User: A tyrosine sits in a loop at the binding site of RlpA, a probable endolytic peptidoglycan transglycosylase from Bacteroidota. How does this 93-residue minibinder meet it?

Target: MKKFLYLFVTIIVFTSCGKYVTKTGKASYYSDNLRGNKTANGERYQPSEYTAAHKKLPFNTTVKVTNLNNNKTVTVRINDRGPYVSGRIIDLSKAAAKELGMLNSGVVNVKIKYKRKNQ

Starting binder: EPLSEEEKKKEQKKLLKIHLIIKKEIYEEFKGEPKLMKEFDKIFKEAEKKPFNSLDDLNIVIKKLVRVIINQKGYDPKHDKLFDKFEELLSQQ

Structure prediction before any mutation:
């Protein structure tokens, strides 16, 4: 009886995997003059954390970002809103941008991948 | 080659016009919200201390406005239409 229940629970967990979405666009990163400013979700911007801004994704969504010029990747958490420049889809923390190798370029082409929360 | 001084001033004038449209839209949308209006006044005063040189300068202002709105009012999908309007303004240059 208990062994049946554990197997059934395991199957349910595996079948609840969400759908992934992939989008392309441009990424930039925060300027240093934004350090300590409150983000849209009420946190404060810390350049050393792996966070990002997105126009509409729910706060705390995890996003995998790939720099299409060098294929480096980083995972970030959404805690802010924007960017509002057309063609830009994400603004990265300085730490995330450094890991992507984009500090000298400033703006790069990226692919973002994230789990869709609702159908 | 860098932009001439005349070309820089022309770009700054164009960006200022876009900024003033955003300012007008924000005050119209949130009139009757005195706490928000005080925060908007601070944002606009600070931004207007120096000329706008790029779309990034406008993007910073818009992000500050959105943060203040969400921090005080919470997330509301009806405000996304306003924010989309600001993105459209920046796309037109």

Reply: Binder helices 3 and 4 both pack against that tyrosine, target Y84, with salt bridges around it. All structures and binding effects here are computed, not measured, and may be mistaken.

User: Is binding gained or reduced with binder edits I70L and D80G?

Reply: Reduced, by prediction. I70 packs against target A40 and F59, which leucine only grazes, suggesting a poorer fit. Binder position 80 has no steady contact either way, though glycine may weaken its helix.

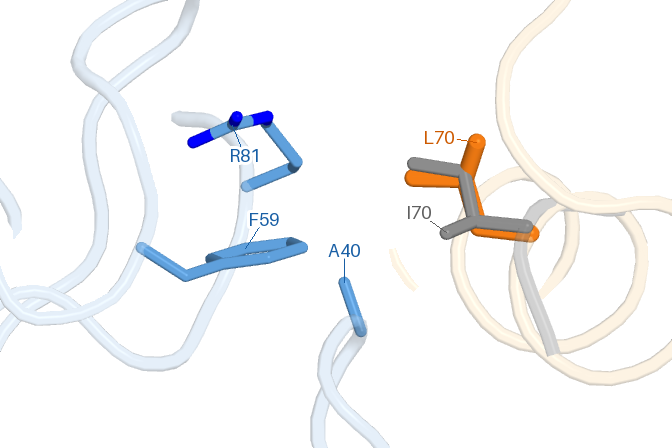
I70L beside target A40, F59 and R81, with the old side chain gray, the new one orange and target residues blue. In every panel, a dashed line is a polar contact in that particular model; the text counts only contacts that most of the models share.

User: Is the E25L, L55P, N59D variant worth pursuing?

Reply: Yes, it is predicted to bind better and becomes the template. P55 rests on target V85, which leucine only brushed. D59 keeps asparagine's packing on target P83 and V85 and its hydrogen bond to the Y84 backbone, despite nearing the like-charged target D91. Binder position 25 stays off the interface. The snugger proline may help, but no edit is isolated.

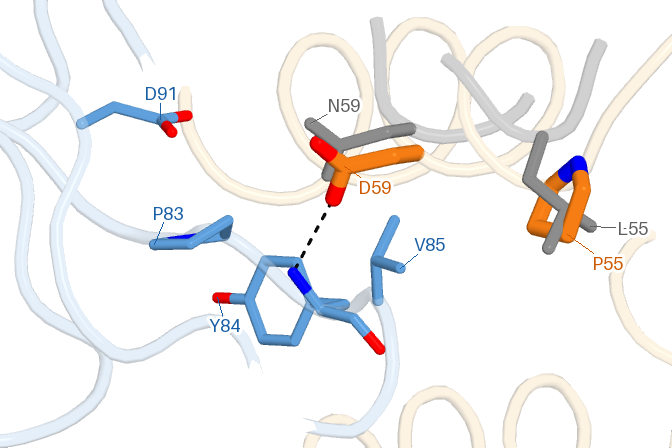
N59D and L55P with target P83, Y84, V85 and D91.

User: How do K63L and D84Y affect the bound state?

Reply: It is strongly destabilised in the model. The edits remove salt bridges to target D91 and K56, respectively. Both new side chains find packing, but the pose shifts and binder D59 loses its backbone hydrogen bond. Packing seems a poor substitute for these charge pairs.

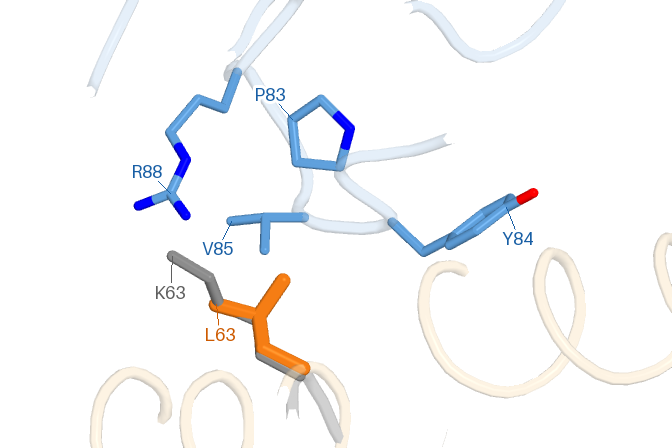
K63L near target P83, Y84, V85 and R88, with the old binder overlaid on the new pose.

User: Tell me whether K63L with R67T gains or loses affinity.

Reply: It loses much of its predicted affinity. Neither replacement can form the original salt bridges, from K63 to target D91 and R67 to target D80. No reliable pose emerges, so the new contacts are unknown.

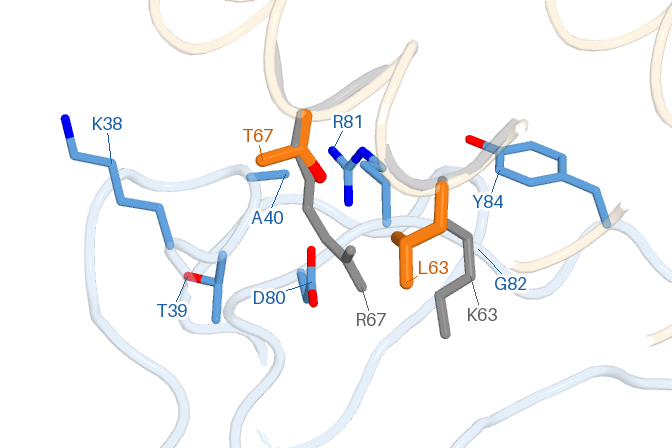
R67T and K63L near target T39, A40, D80 and Y84.

User: Is P55R with N71G better, worse or the same as the template?

Reply: Worse, in predicted binding. Arginine only skims target V85, where proline packed, and glycine gives up asparagine's contact with target K38. Either loss could matter.

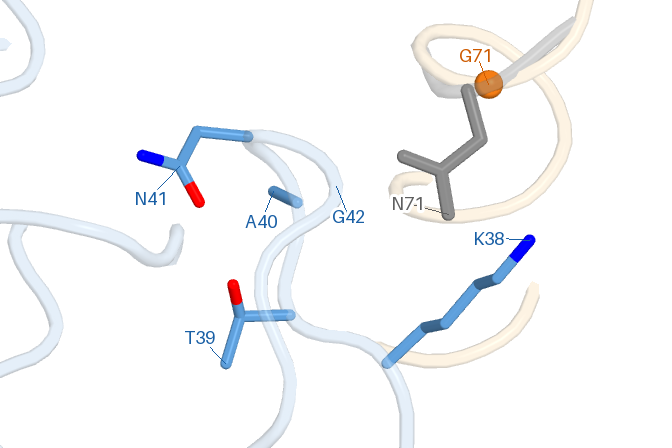
N71G beside target K38, T39 and G42.

User: Do I70Y and E87S raise or lower binding?

Reply: They raise predicted binding, and this variant becomes the template. Y70 keeps the packing on target A40 and F59 and adds packing and a hydrogen bond with target R81. S87 gives up a salt bridge to target K55, while binder D80 gains one to target K56 and binder N71 bonds to the target T39 backbone. Tyrosine's reach and hydroxyl plausibly help, though the edits come together.

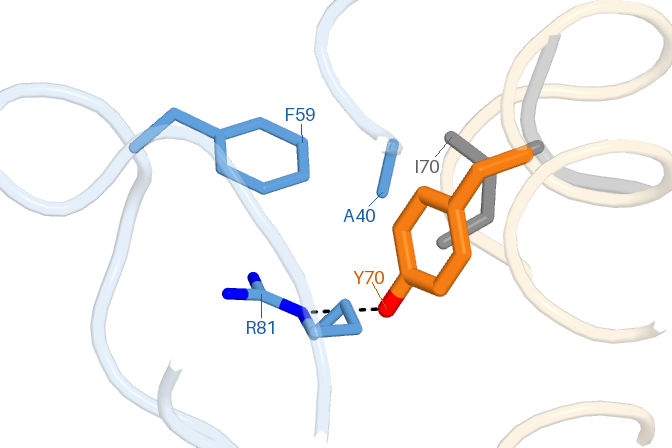
I70Y with target A40, F59 and R81.

User: Is Y70F with S87D worth taking further?

Reply: No, it is expected to bind far worse. Phenylalanine keeps the packing but lacks the hydroxyl that bonds to target R81. D87 touches target K55 without a salt bridge, and binder D80 loses its bridge to target K56. A ring alone may not suffice.

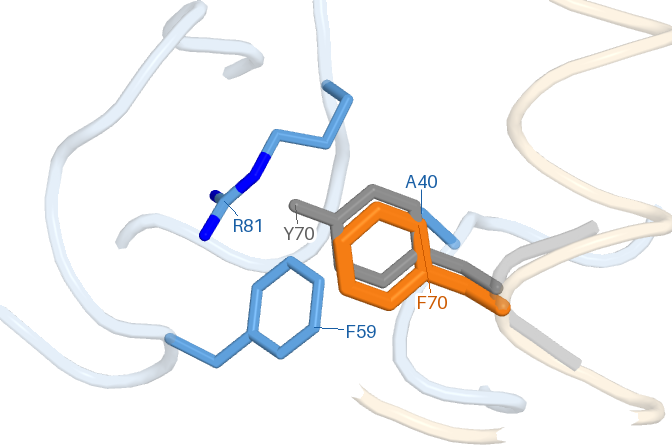
Y70F with target A40, F59 and R81.

User: What do K63V, R67K and Y70L do to the complex?

Reply: They greatly destabilise it in the prediction, leaving no trustworthy pose. The replaced residues held target D91, D80 and R81, respectively. K67 keeps a positive charge, but that does not rescue the combination.

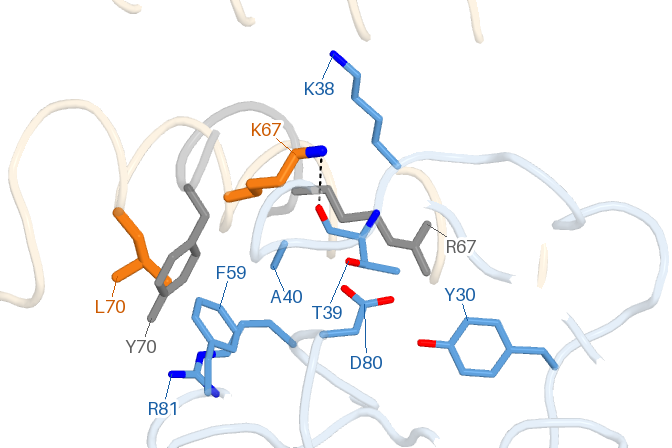
R67K and Y70L near target A40, F59, D80 and R81.

User: Does the P55R, R67Q, S91I variant gain or lose affinity?

Reply: Computed affinity falls sharply. Q67 still packs on target T39 and A40, but meets target D80 with a hydrogen bond instead of a salt bridge, probably a weaker hold. I91 adds packing on target S86, while binder position 55 only brushes target V85, before and after.

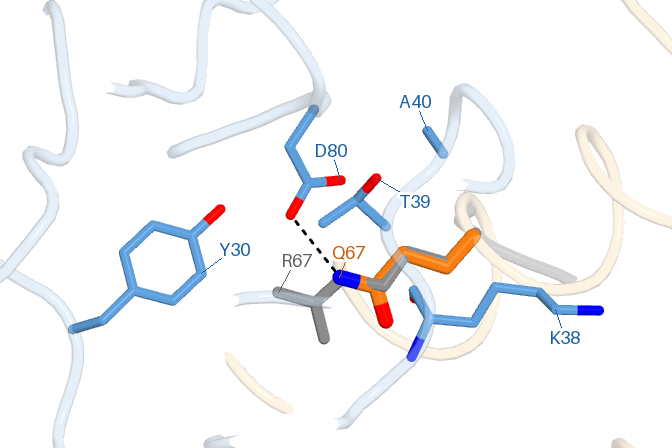
R67Q with target T39, A40 and D80.

User: How does D59N, Y70I, S87E compare with the template?

Reply: Far worse, by prediction. N59 avoids the like charge of target D91, and E87 regains the bridge to target K55. However, I70 loses target R81, binder N71 loses its backbone hydrogen bonds, and binder D80 loses target K56. Those losses apparently dominate.

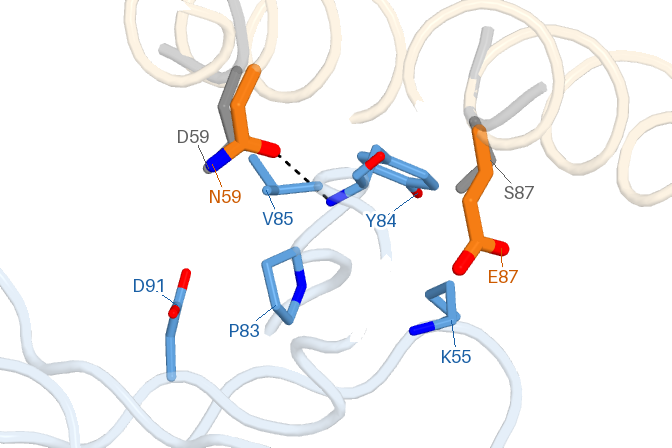
D59N and S87E with target K55, Y84, V85 and D91.

User: Is binding gained or reduced with R67A, N71K and D76E?

Reply: Greatly reduced, in the model. Alanine cannot bridge to target D80. K71 trades hydrogen bonds to the target T39 and G42 backbone for a likely repulsion from target K38. Binder position 76 makes no steady contact either way.

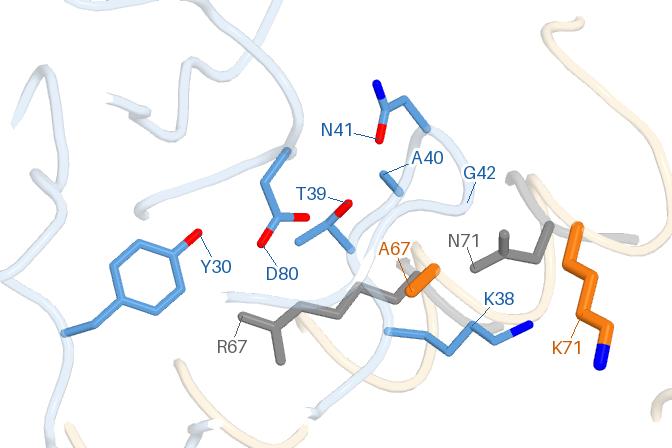
R67A and N71K near target K38, T39, G42 and D80.

User: Is R67I, Y70H, D80L worth pursuing?

Reply: No, predicted binding is much weaker. I67 keeps only target T39, losing the salt bridge, and H70 keeps only target A40. L80 cannot pair with target K56. The polar links of all three positions disappear.

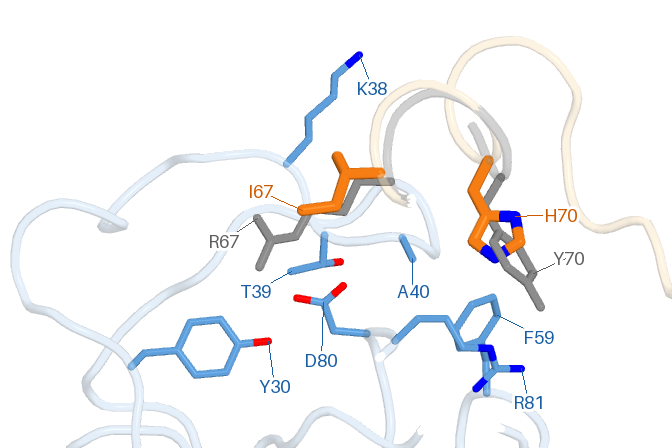
R67I and Y70H near target T39, A40, F59, D80 and R81.

User: How would you characterise the bound state with I62K, Y70F and S87A?

Reply: Strongly destabilised, as modelled. K62 swaps packing on target Y84 for a backbone hydrogen bond, and F70 loses target F59 and the bond to R81. A87 packs on target Y84 and V85, but the pose shifts and binder D56 loses target R88. Placing a charge in the hydrophobic contact may contribute.

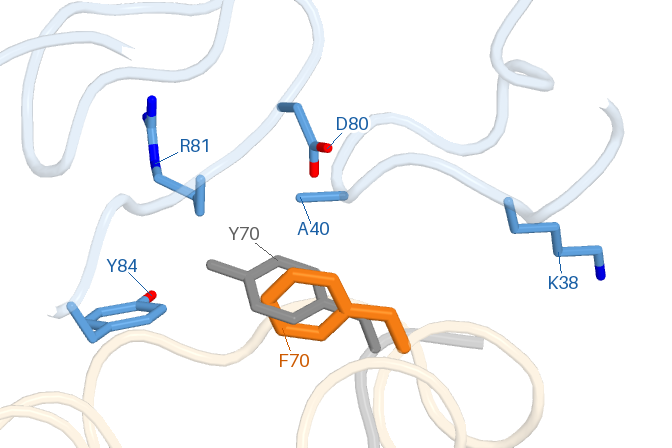
Y70F near target A40, R81 and Y84, with the old binder overlaid on the new pose.

User: Tell me whether D56F with D84Q gains or loses affinity.

Reply: It is predicted to lose a great deal. F56 packs on target V85 and R88 but forfeits the salt bridge to R88. Q84 lets go of target K56, as does binder D80. These basic target residues seem to favor acidic partners.

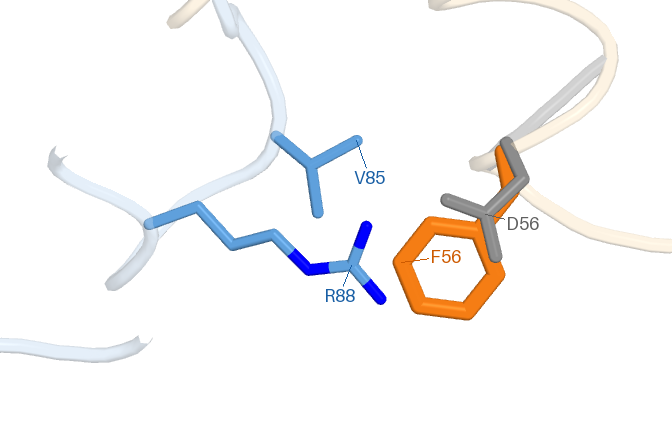
D56F with target V85 and R88.

User: Is V66A with D80V better, worse or the same?

Reply: Worse, by prediction. Alanine scarcely reaches target R81 and Y84, where valine packed, and V80 cannot bridge to target K56. Binder Y70 also loses its hydrogen bond, so the smaller side chain at 66 may loosen its surroundings.

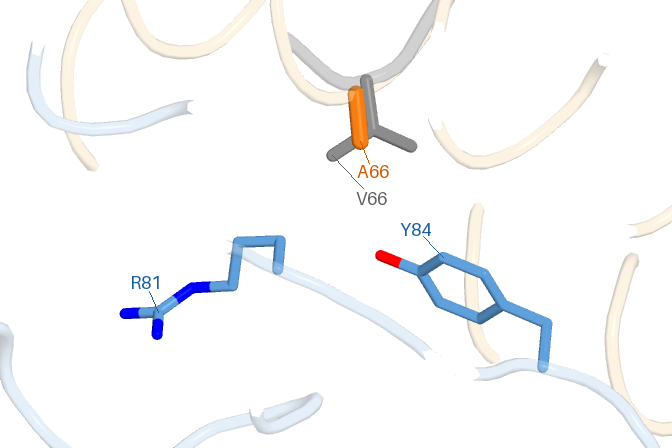
V66A with target R81 and Y84.

User: Do D59E, V66L and N71E strengthen or weaken binding?

Reply: They weaken predicted binding greatly. E59 loses target P83, and L66 loses target R81. E71 exchanges its backbone hydrogen bonds for a salt bridge to target R44, while binder R67 slips off target T39 and A40. The longer side chains may fit this surface poorly.

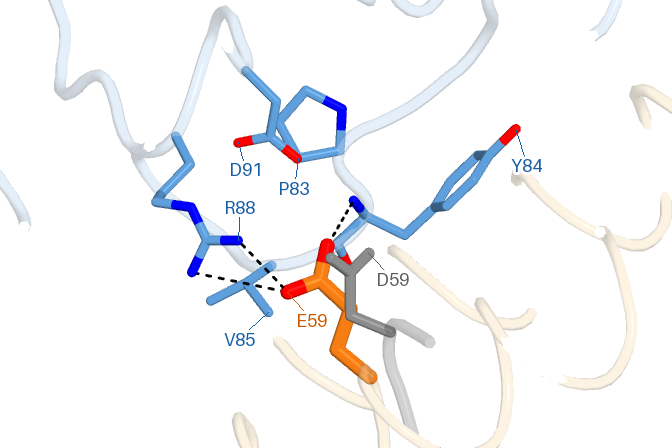
D59E with target P83, Y84, V85 and D91.

User: Does D59N with V68P merit pursuing?

Reply: No, it is expected to bind far worse, and the contacts hardly explain why. N59 keeps its packing and hydrogen bond, binder position 68 has no steady target contact, and only binder L90's packing on target Y84 goes. Proline inside helix 3 may distort it.

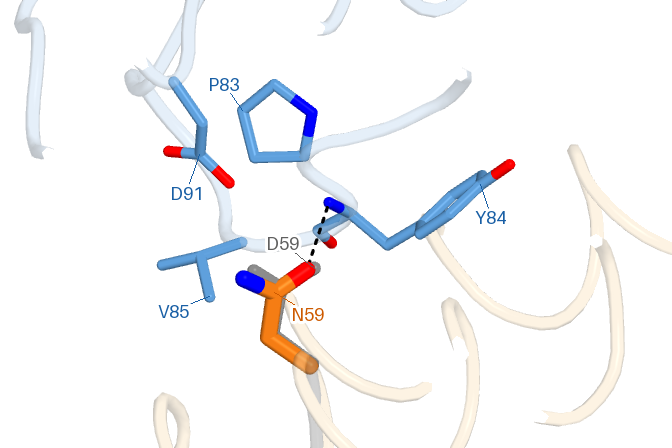
D59N near target P83, Y84, V85 and D91, with the old binder overlaid on the new pose.

User: What is the impact of K63M, F83S and S87E on the bound state?

Reply: It is destabilised in the prediction. M63 packs on target G82 and Y84 but cannot bridge to D91. S83 packs on target Y84, which phenylalanine only grazed, and E87 bridges to target K55. Those gains apparently fail to compensate, as binder Y70's hydrogen bond and binder D80's salt bridge also go.

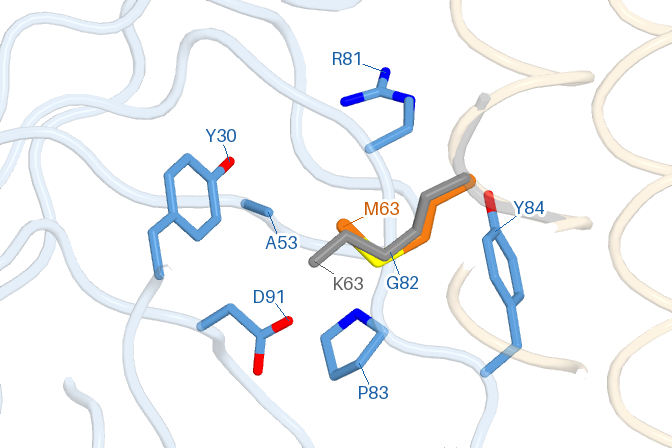
K63M with target G82, Y84 and D91.

User: Which design is best overall?

Reply: The one carrying E25L, L55P, N59D, I70Y and E87S. It is predicted to bind far better than the start, with a confidently modelled interface.

Its sequence: EPLSEEEKKKEQKKLLKIHLIIKKLIYEEFKGEPKLMKEFDKIFKEAEKKPFNSPDDLDIVIKKLVRVIYNQKGYDPKHDKLFDKFSELLSQQ

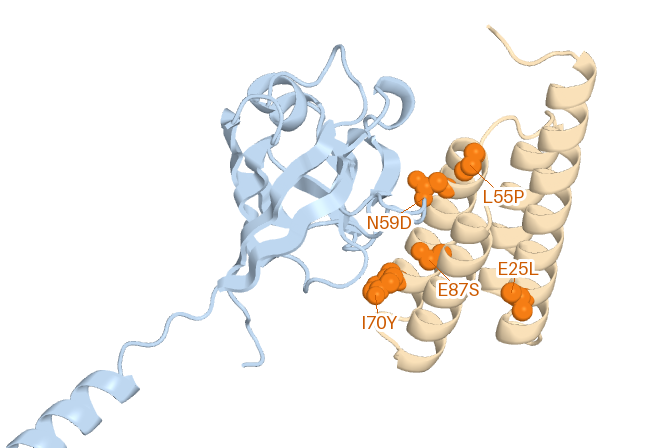
The final complex, with the target pale blue, the binder pale orange and side chains that differ from the start as orange spheres.

User: What does this target want from a binder?

Reply: The predictions favor hydrophobic packing around target Y84, from binder I62, V66 and L90, surrounded by matched charges. Binder K63 and R67 pair with target D91 and D80, binder D56 with target R88, and binder D80 and D84 with target K56.

They also favor tyrosine at binder position 70, to pack on target A40 and F59 while hydrogen bonding to R81, and compact polar side chains, binder D59 and N71, to reach the target backbone. Binder P55 and S87 accompany the improvements, though their own contributions are unresolved.

Since the edits come in groups, the cautions are inferences: avoid trading salt bridges for packing, dropping the hydroxyl at binder position 70, resizing binder V66, placing a positive charge beside target K38, or putting proline deep within helix 3.